The target, a CheW-like domain-containing protein: MENTTQLCTFELDGLLFGMDVLFIQEVIRCPNLAPVPLAPSTIEGLLNLRGQILTAIDLRVRLGLEERDAESSSPMLIIARAKTGESAFVVDSVGEVIEVSADTFEPAPSNVPEDIGEFLKGVHKLEHRLLHVLDADSTASFLSHDLQV

The starting design, a 93-residue minibinder: SREEKIEKFKKELEDLLKKVPKVFKQILFQSFKIGYSAGIEPKELAEAIVKELPEYLDDELGKEFVKTVDKLADIFDDRLEQYFLLLRVIKNN

Computed backbone of the complex, before any changes:
Amino acid sequence: MENTTQLCTFELDGLLFGMDVLFIQEVIRCPNLAPVPLAPSTIEGLLNLRGQILTAIDLRVRLGLEERDAESSSPMLIIARAKTGESAFVVDSVGEVIEVSADTFEPAPSNVPEDIGEFLKGVHKLEHRLLHVLDADSTASFLSHDLQV
Amino acid sequence: SREEKIEKFKKELEDLLKKVPKVFKQILFQSFKIGYSAGIEPKELAEAIVKELPEYLDDELGKEFVKTVDKLADIFDDRLEQYFLLLRVIKNN
């Protein structure tokens, strides 16, 4: 049986990431977001997408990366379906969809920062870059004990 | 009794929320879910919403939403179970 995965690629602070396209509904330019008062900095805000309110997660903050320069950036949102529901991930830019083989999938190298590694499924070595594969469910989750309402 | 207080609170929530538009119920749901995960007391979060959100919600529906949250702040106390009750009432309606 063929065992390949299509990944939507995106960048955060010069690093290359990927997420399984099966989790992704769409990609849009990041709109103005309504703040959530008192929320941790990982929460960029809320947006209304066609009548649904989604939480926008700042992936730079989530992964312990340097904060984005608000004056010079034009971030994108990746809208994903996770176990906790639909979420939006704020990213610097979105790249191509690539097809990767499970045969080239490797565990995260020991030199990957712990804050990033916590959310990785693993990596793929590309010609000039390391592709960090994020786990959509763990990346979207904020609770050690999630509210199951 | 504790059971009587919980039932009274649930009824007050249902009465306050029954005319709230779906979009604002969803805003409330997401905000209070986040507030719980961050360890914020439900009354404190409601008061912060009343203070900060009018700057971003200047239409008549937004003003009604803030009034609804202000009334929620009046009935919240510091009990974490009030988060679960609120979120359940929103999800069931």

The site combined a target loop running from Pro35 to Ile43, a strand surface carrying Leu46, Ile53 and Thr55, and the C-terminal tail around Leu147 and Val149. The binder's helix 2 reached all three areas, while helix 3 lay against the loop and helix 5 met the tail. All structures and outcomes here were computed, and none was measured.

## Candidate 1: K33W

Binder Lys33, in helix 2, only grazed target Leu147. Against the current lead, at this point the starting design, K33W was predicted to bind more weakly. The variant could not be placed reliably on the target, so its contacts were unknown. A rigid indole may have been too bulky beside the tail.

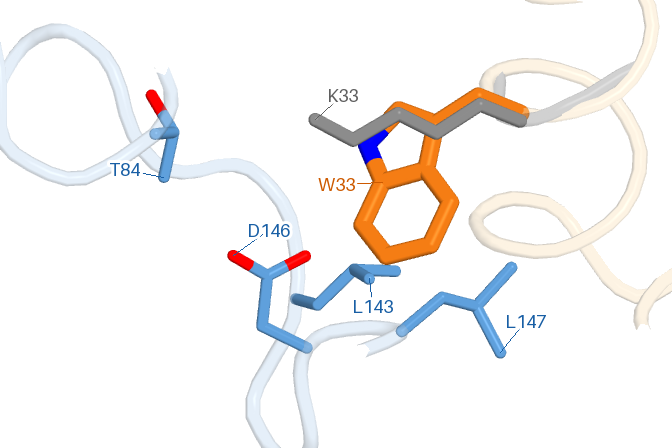
K33W is overlaid on the earlier design's pose, with the old side chain in gray, the new one in orange, and target residues including Leu143, Asp146 and Leu147 in blue. In every panel, a dashed line is a polar contact in that particular model; the discussion ignores those that don't recur across predictions.

## Candidate 2: A48M

Binder Ala48, in helix 3, rested its methyl group on target Leu38. The A48M variant showed poorer predicted binding than the current lead. No dependable model of the complex emerged, but a small residue here plausibly let the helix sit close to the target loop.

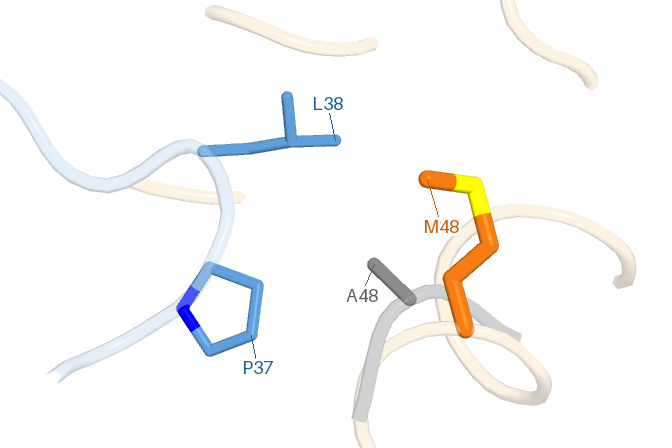
A48M is shown beside target Pro37 and Leu38.

## Candidate 3: I34M

Binder Ile34, in helix 2, nestled among target Val36, Ala39 and Ile43. The predicted affinity with I34M trailed that of the current lead. The binding geometry was uncertain. Methionine is also hydrophobic, so the loss may have reflected trading a compact, branched side chain for a longer, more flexible one.

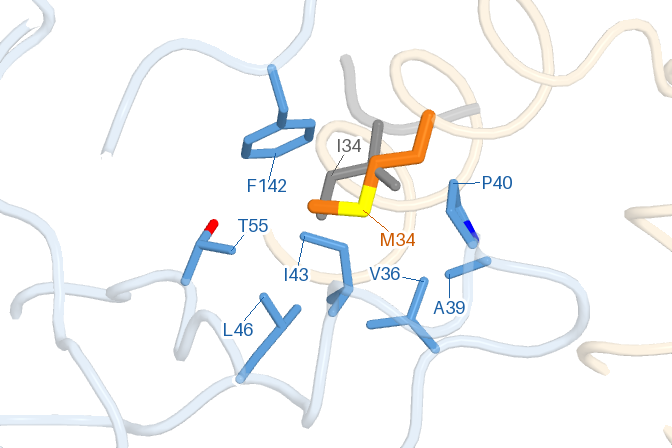
I34M is shown among target residues including Val36, Ala39 and Ile43.

## Candidate 4: I34W/Y56F

This candidate changed binder Ile34 again, along with Tyr56, a loop residue that touched target Pro35. Compared with the current lead, I34W/Y56F was computed to be weaker. Its placement was too uncertain to assign contacts. Crowding by tryptophan was a reasonable suspect, but its effect could not be separated from losing the tyrosine hydroxyl.

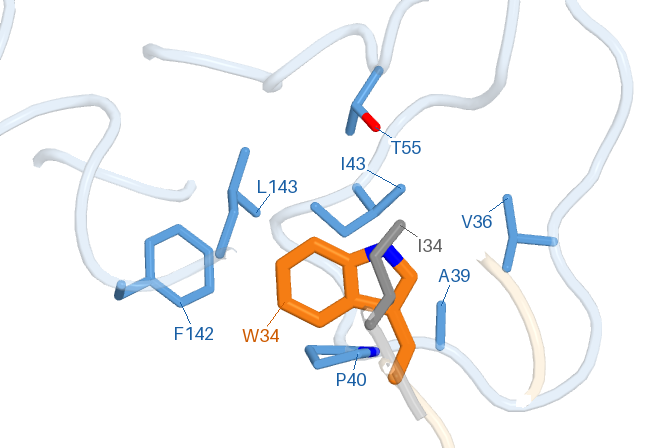
The I34W edit is shown with target residues including Val36, Ile43 and Phe142.

## Candidate 5: V23E

Binder Val23, in helix 2, lay against target Ile53. The V23E variant showed far better predicted binding and became the current lead.

Glu23 still touched target Ile53, and the contact changes came elsewhere. Binder Ile27 met target Leu46, binder Tyr36 hydrogen-bonded to target Asp146, and binder Leu45 reached target Pro37, while binder Tyr56 left target Pro35. A charged residue at the rim may have favored a slightly different seating, though glutamate's own contacts did not explain so large a gain.

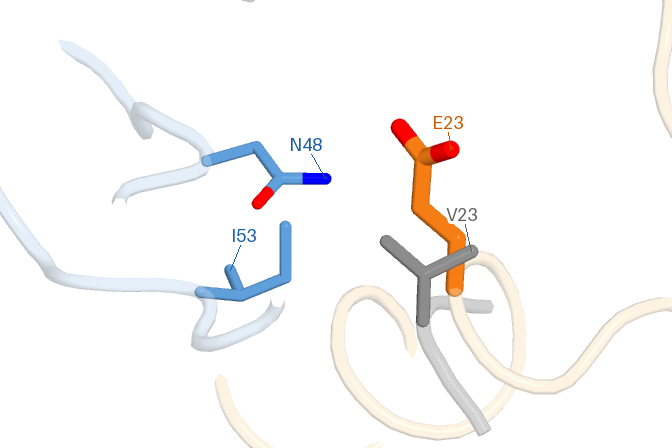
V23E is shown next to target Asn48 and Ile53.

## Candidate 6: I40V

Binder Ile40, in the loop after helix 2, leaned on target Leu38. The predicted affinity with I40V exceeded that of the current lead, and the edit was carried forward with V23E. Valine kept the same contact with one carbon fewer. It may have fitted more comfortably, but the contacts gave no clear reason.

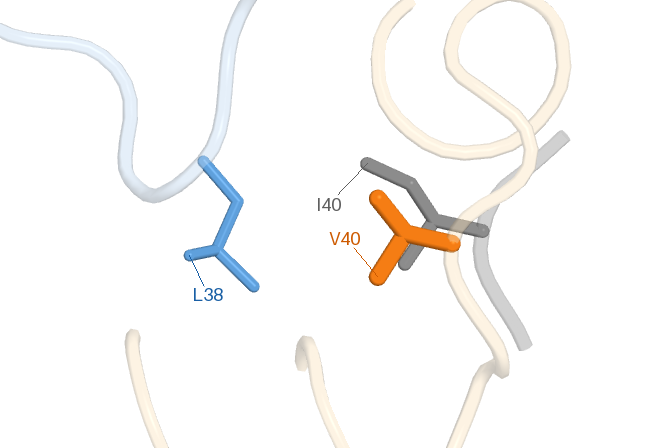
I40V is shown with target Leu38.

## Candidate 7: E44F

Binder Glu44, in helix 3, also touched target Leu38. Next to the current lead, E44F came out weaker in the prediction. Phenylalanine hardly reached that leucine, although binder Phe29 picked up target Val149. The edit probably left a hydrophobic ring exposed where glutamate could both touch the target and stay solvated.

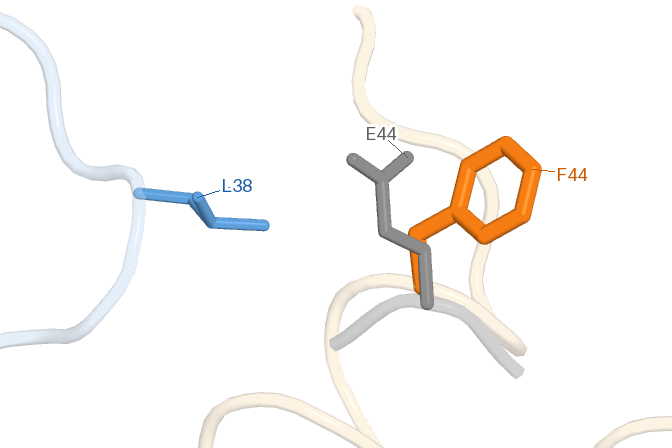
E44F is shown with target Leu38.

## Candidate 8: G35N/E52D

Binder Gly35, in helix 2, had no consistent target contact, while Glu52, in helix 3, lay against target Pro37. The G35N/E52D variant showed far poorer predicted binding than the current lead.

Asn35 hydrogen-bonded to the backbone of target Pro37 and touched Leu38, and binder Asp52 kept the proline contact. However, binder Gln26 lost its hydrogen bonds to the backbone of target Gly51 and Ile53, and binder Glu23 slipped off Ile53. Adding a side chain at the glycine may have levered helix 2 away, though neither edit was tested alone.

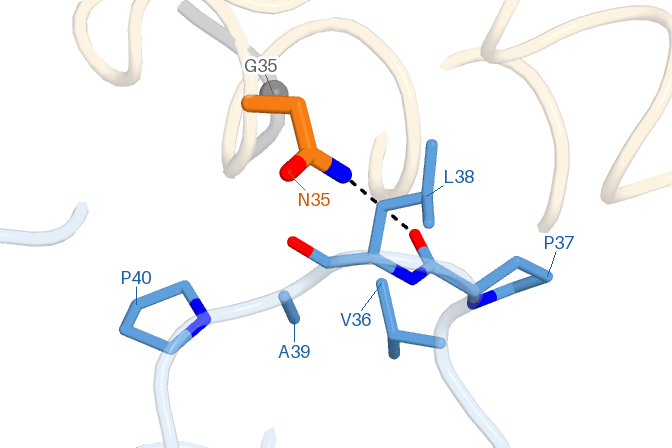
The G35N edit is shown along the target loop from Val36 to Pro40.

## Candidate 9: E52L

Here binder Glu52, the neighbor of target Pro37, was changed on its own. The affinity computed for E52L fell below that of the current lead. Leucine touched both Pro35 and Pro37 of the target, and binder Leu80 gained target Asp146, so the contacts did not account for the loss. A partly exposed position may simply have suited glutamate better.

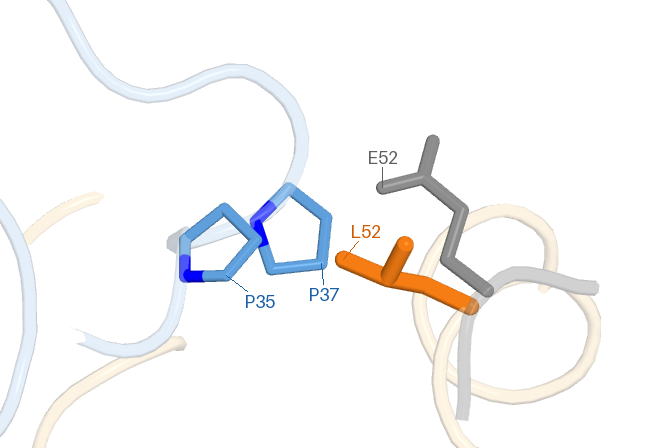
E52L is shown beside target Pro35 and Pro37.

## Candidate 10: F29Y/E44Y

Binder Phe29, in helix 2, had no lasting contact with the target, and binder Glu44 rested on target Leu38. Relative to the current lead, F29Y/E44Y was predicted to be weaker. Tyr29 found no stable partner, and Tyr44 only brushed the leucine. Together with E44F, this suggested that position 44 suited aromatic rings poorly, although F29Y may have contributed.

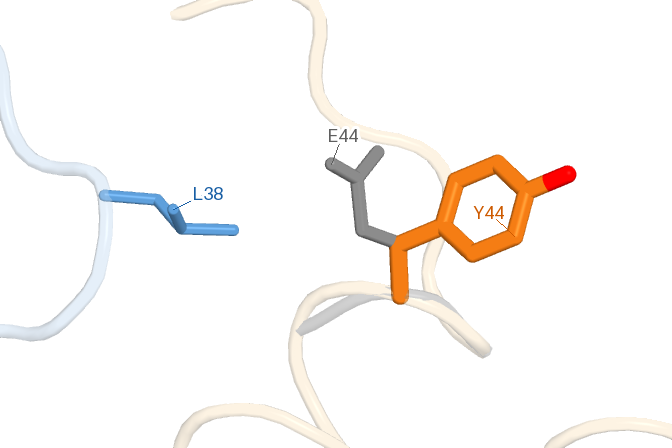
The E44Y edit is shown with target Leu38.

## Candidate 11: K33Q/L53Y

In the current lead, neither binder Lys33 nor binder Leu53, in the loop after helix 3, held a persistent target contact. The K33Q/L53Y variant showed far better predicted binding, and both edits were carried forward.

Gln33 settled against target Leu143, and Tyr53 hydrogen-bonded to the backbone of target Pro35. Binder Ser37 gained a hydrogen bond to target Ser144, and binder Phe29 and Gln30 met target Val149 and Leu46, respectively, while binder Glu23 loosened from target Ile53. Neutral glutamine may have let the hydrophobic tail come closer while tyrosine secured the target loop, but the credit belonged to the pair.

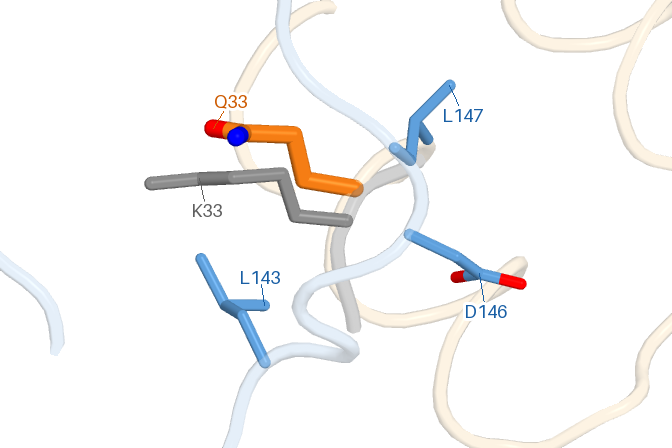
The K33Q edit is shown with target Leu143, Asp146 and Leu147.

## Candidate 12: K91L

Binder Lys91, in helix 5, lay against target Val149 and hydrogen-bonded to its backbone. The predicted affinity with K91L roughly equaled that of the current lead, and the edit was not kept. Leucine preserved the packing without the hydrogen bond, suggesting that this bond at the end of the target chain added little.

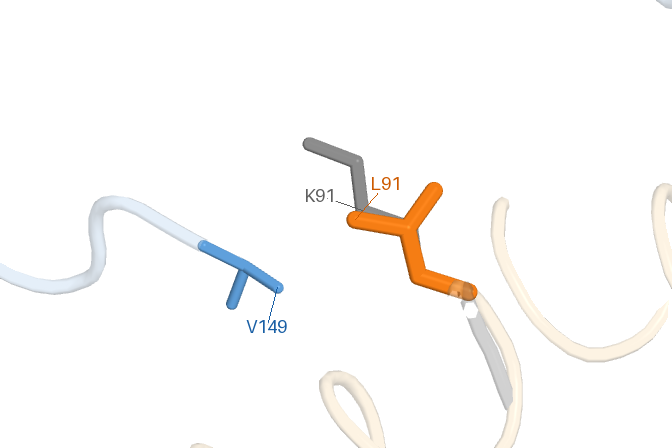
K91L is shown with target Val149.

## Candidate 13: Q33K/Y36F

Binder Gln33 touched target Leu143. One helical turn away, binder Tyr36 contacted target Ser144, Asp146 and Leu147 and hydrogen-bonded to the aspartate. Against the current lead, Q33K/Y36F was modelled as weaker.

Lys33 only skimmed target Leu147, and Phe36 touched target His145 and Leu147 without a hydrogen bond. Binder Gln30 and Ser37 lost their bonds to target Thr55 and the Ser144 backbone, respectively, and binder Phe84 left target Leu147. Either edit could have loosened the hold on the tail.

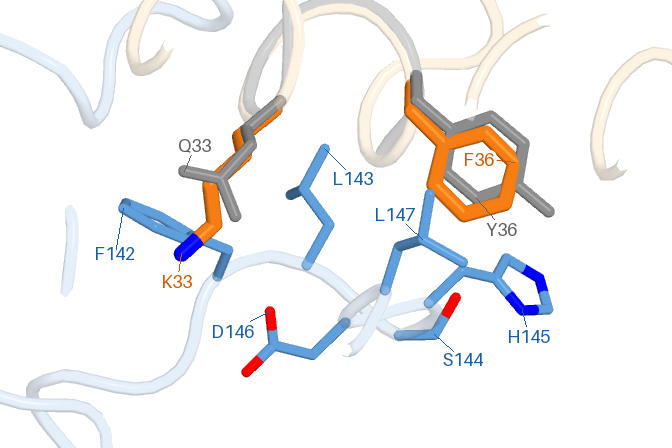
Q33K/Y36F is shown along the target tail from Phe142 to Leu147.

## Candidate 14: Y36F/L45F

Binder Tyr36, the hydrogen-bond partner of target Asp146, was edited this time with binder Leu45, a helix 3 residue on target Pro37. The Y36F/L45F variant showed poorer computed binding than the current lead.

Phe36 kept target Ser144 and Leu147 but lost Asp146, while Phe45 shifted to target Val36 and Leu38. Binder Ile34 lost target Phe142, and binder Ser37 lost a hydrogen bond to target Ser144. Both Y36F candidates pointed to a useful hydroxyl, though neither isolated it.

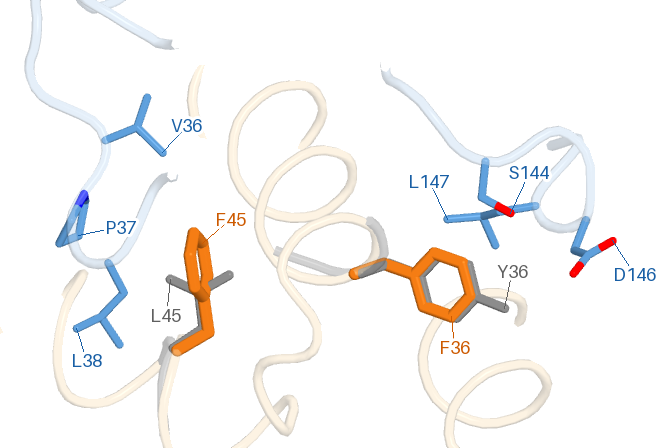
Y36F/L45F is shown with target residues including Pro37, Leu38, Asp146 and Leu147.

## Candidate 15: I34F

By now binder Ile34 touched target Phe142 as well as Val36, Ala39 and Ile43. The predicted affinity with I34F fell far short of the current lead's. The ring lost target Ala39 and reached Thr55 and Leu143, but binder Gln33 came off that leucine and binder Ser37 lost a hydrogen bond to target Ser144. The larger side chain apparently gained its contacts at its neighbors' expense.

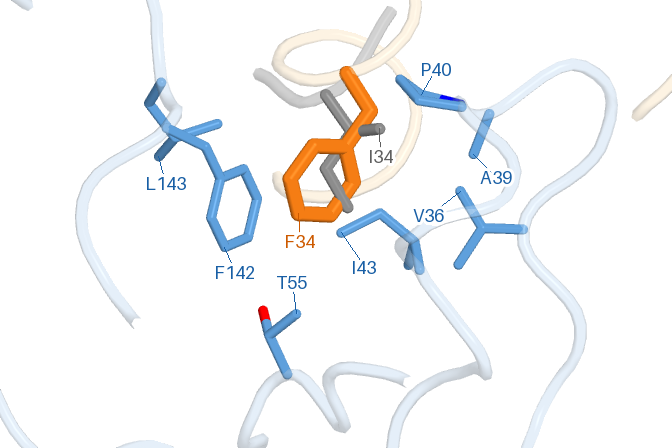
I34F is shown among target residues including Ile43, Thr55, Phe142 and Leu143.

## Candidate 16: E23V/I34W

Binder Glu23 made only glancing contact with target Asn48 and Ile53, while binder Ile34 occupied its hydrophobic pocket. Compared with the current lead, E23V/I34W was predicted to be far weaker.

Val23 remained just as peripheral. Trp34 hydrogen-bonded to target Thr55, but binder Gln30 lost its own bond to that threonine, and binder Gln33 and Tyr36 lost their packing against target Leu143 and Ser144, respectively. Overfilling the pocket was a likely cause, and undoing the favorable V23E may have added to the loss.

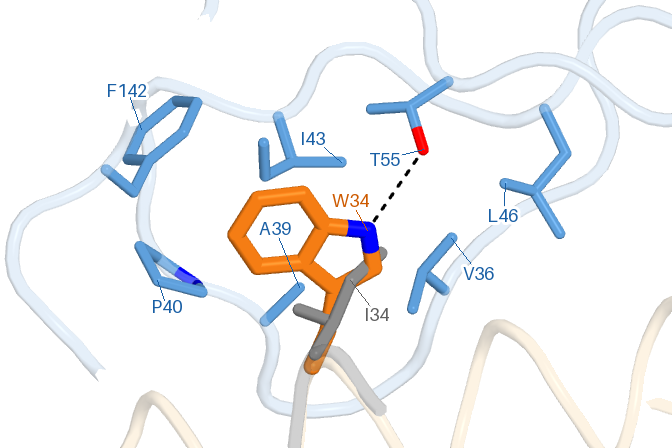
The I34W edit is shown with target residues including Val36, Pro40, Thr55 and Phe142.

## The best design and what this target favored

The best design carried V23E/K33Q/I40V/L53Y. It had a confidently modelled interface and was predicted to bind far better than the start.

Its sequence: SREEKIEKFKKELEDLLKKVPKEFKQILFQSFQIGYSAGVEPKELAEAIVKEYPEYLDDELGKEFVKTVDKLADIFDDRLEQYFLLLRVIKNN

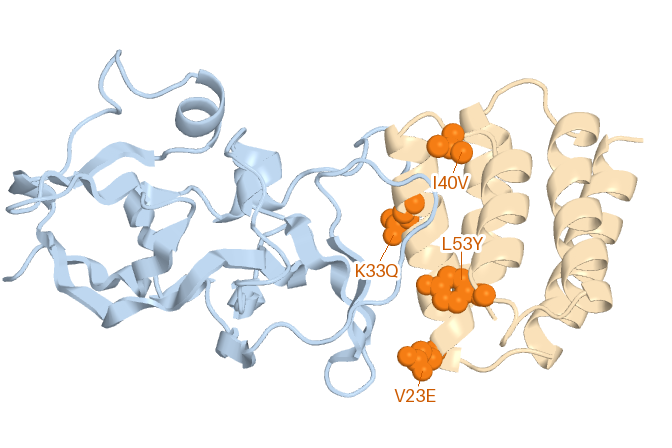
The whole final complex is shown with the target in pale blue, the binder in pale orange, and the side chains that differ from the start as orange spheres.

The predictions favored a helix 2 built around compact, branched Ile34, seated among target Val36, Ala39, Ile43 and Phe142. Polar residues flanked it: binder Gln26 and Gln30 hydrogen-bonded to the strand region, and binder Tyr36 and Ser37 to the tail. Glutamate was preferred to valine at binder position 23 despite little direct contact.

Around target Pro37 and Leu38, the models favored modest aliphatic side chains on the binder (Val40, Leu45 and Ala48), with glutamates at 44 and 52. Binder Gln33 and Tyr53 were favored as a pair. Target Leu147 and Val149 rested on a hydrophobic face formed by binder Leu80, Phe84 and Leu87, while position 91 accepted lysine or leucine.

The predictions argued against extra bulk at binder positions 34 and 48, tryptophan at 33, aromatics at 44 and leucine at 52. Less certainly, because the edits came in pairs, they discouraged replacing Gly35, enlarging Leu45 or removing the Tyr36 hydroxyl. Above all, they favored side chains that fitted without displacing their neighbors' hydrogen bonds.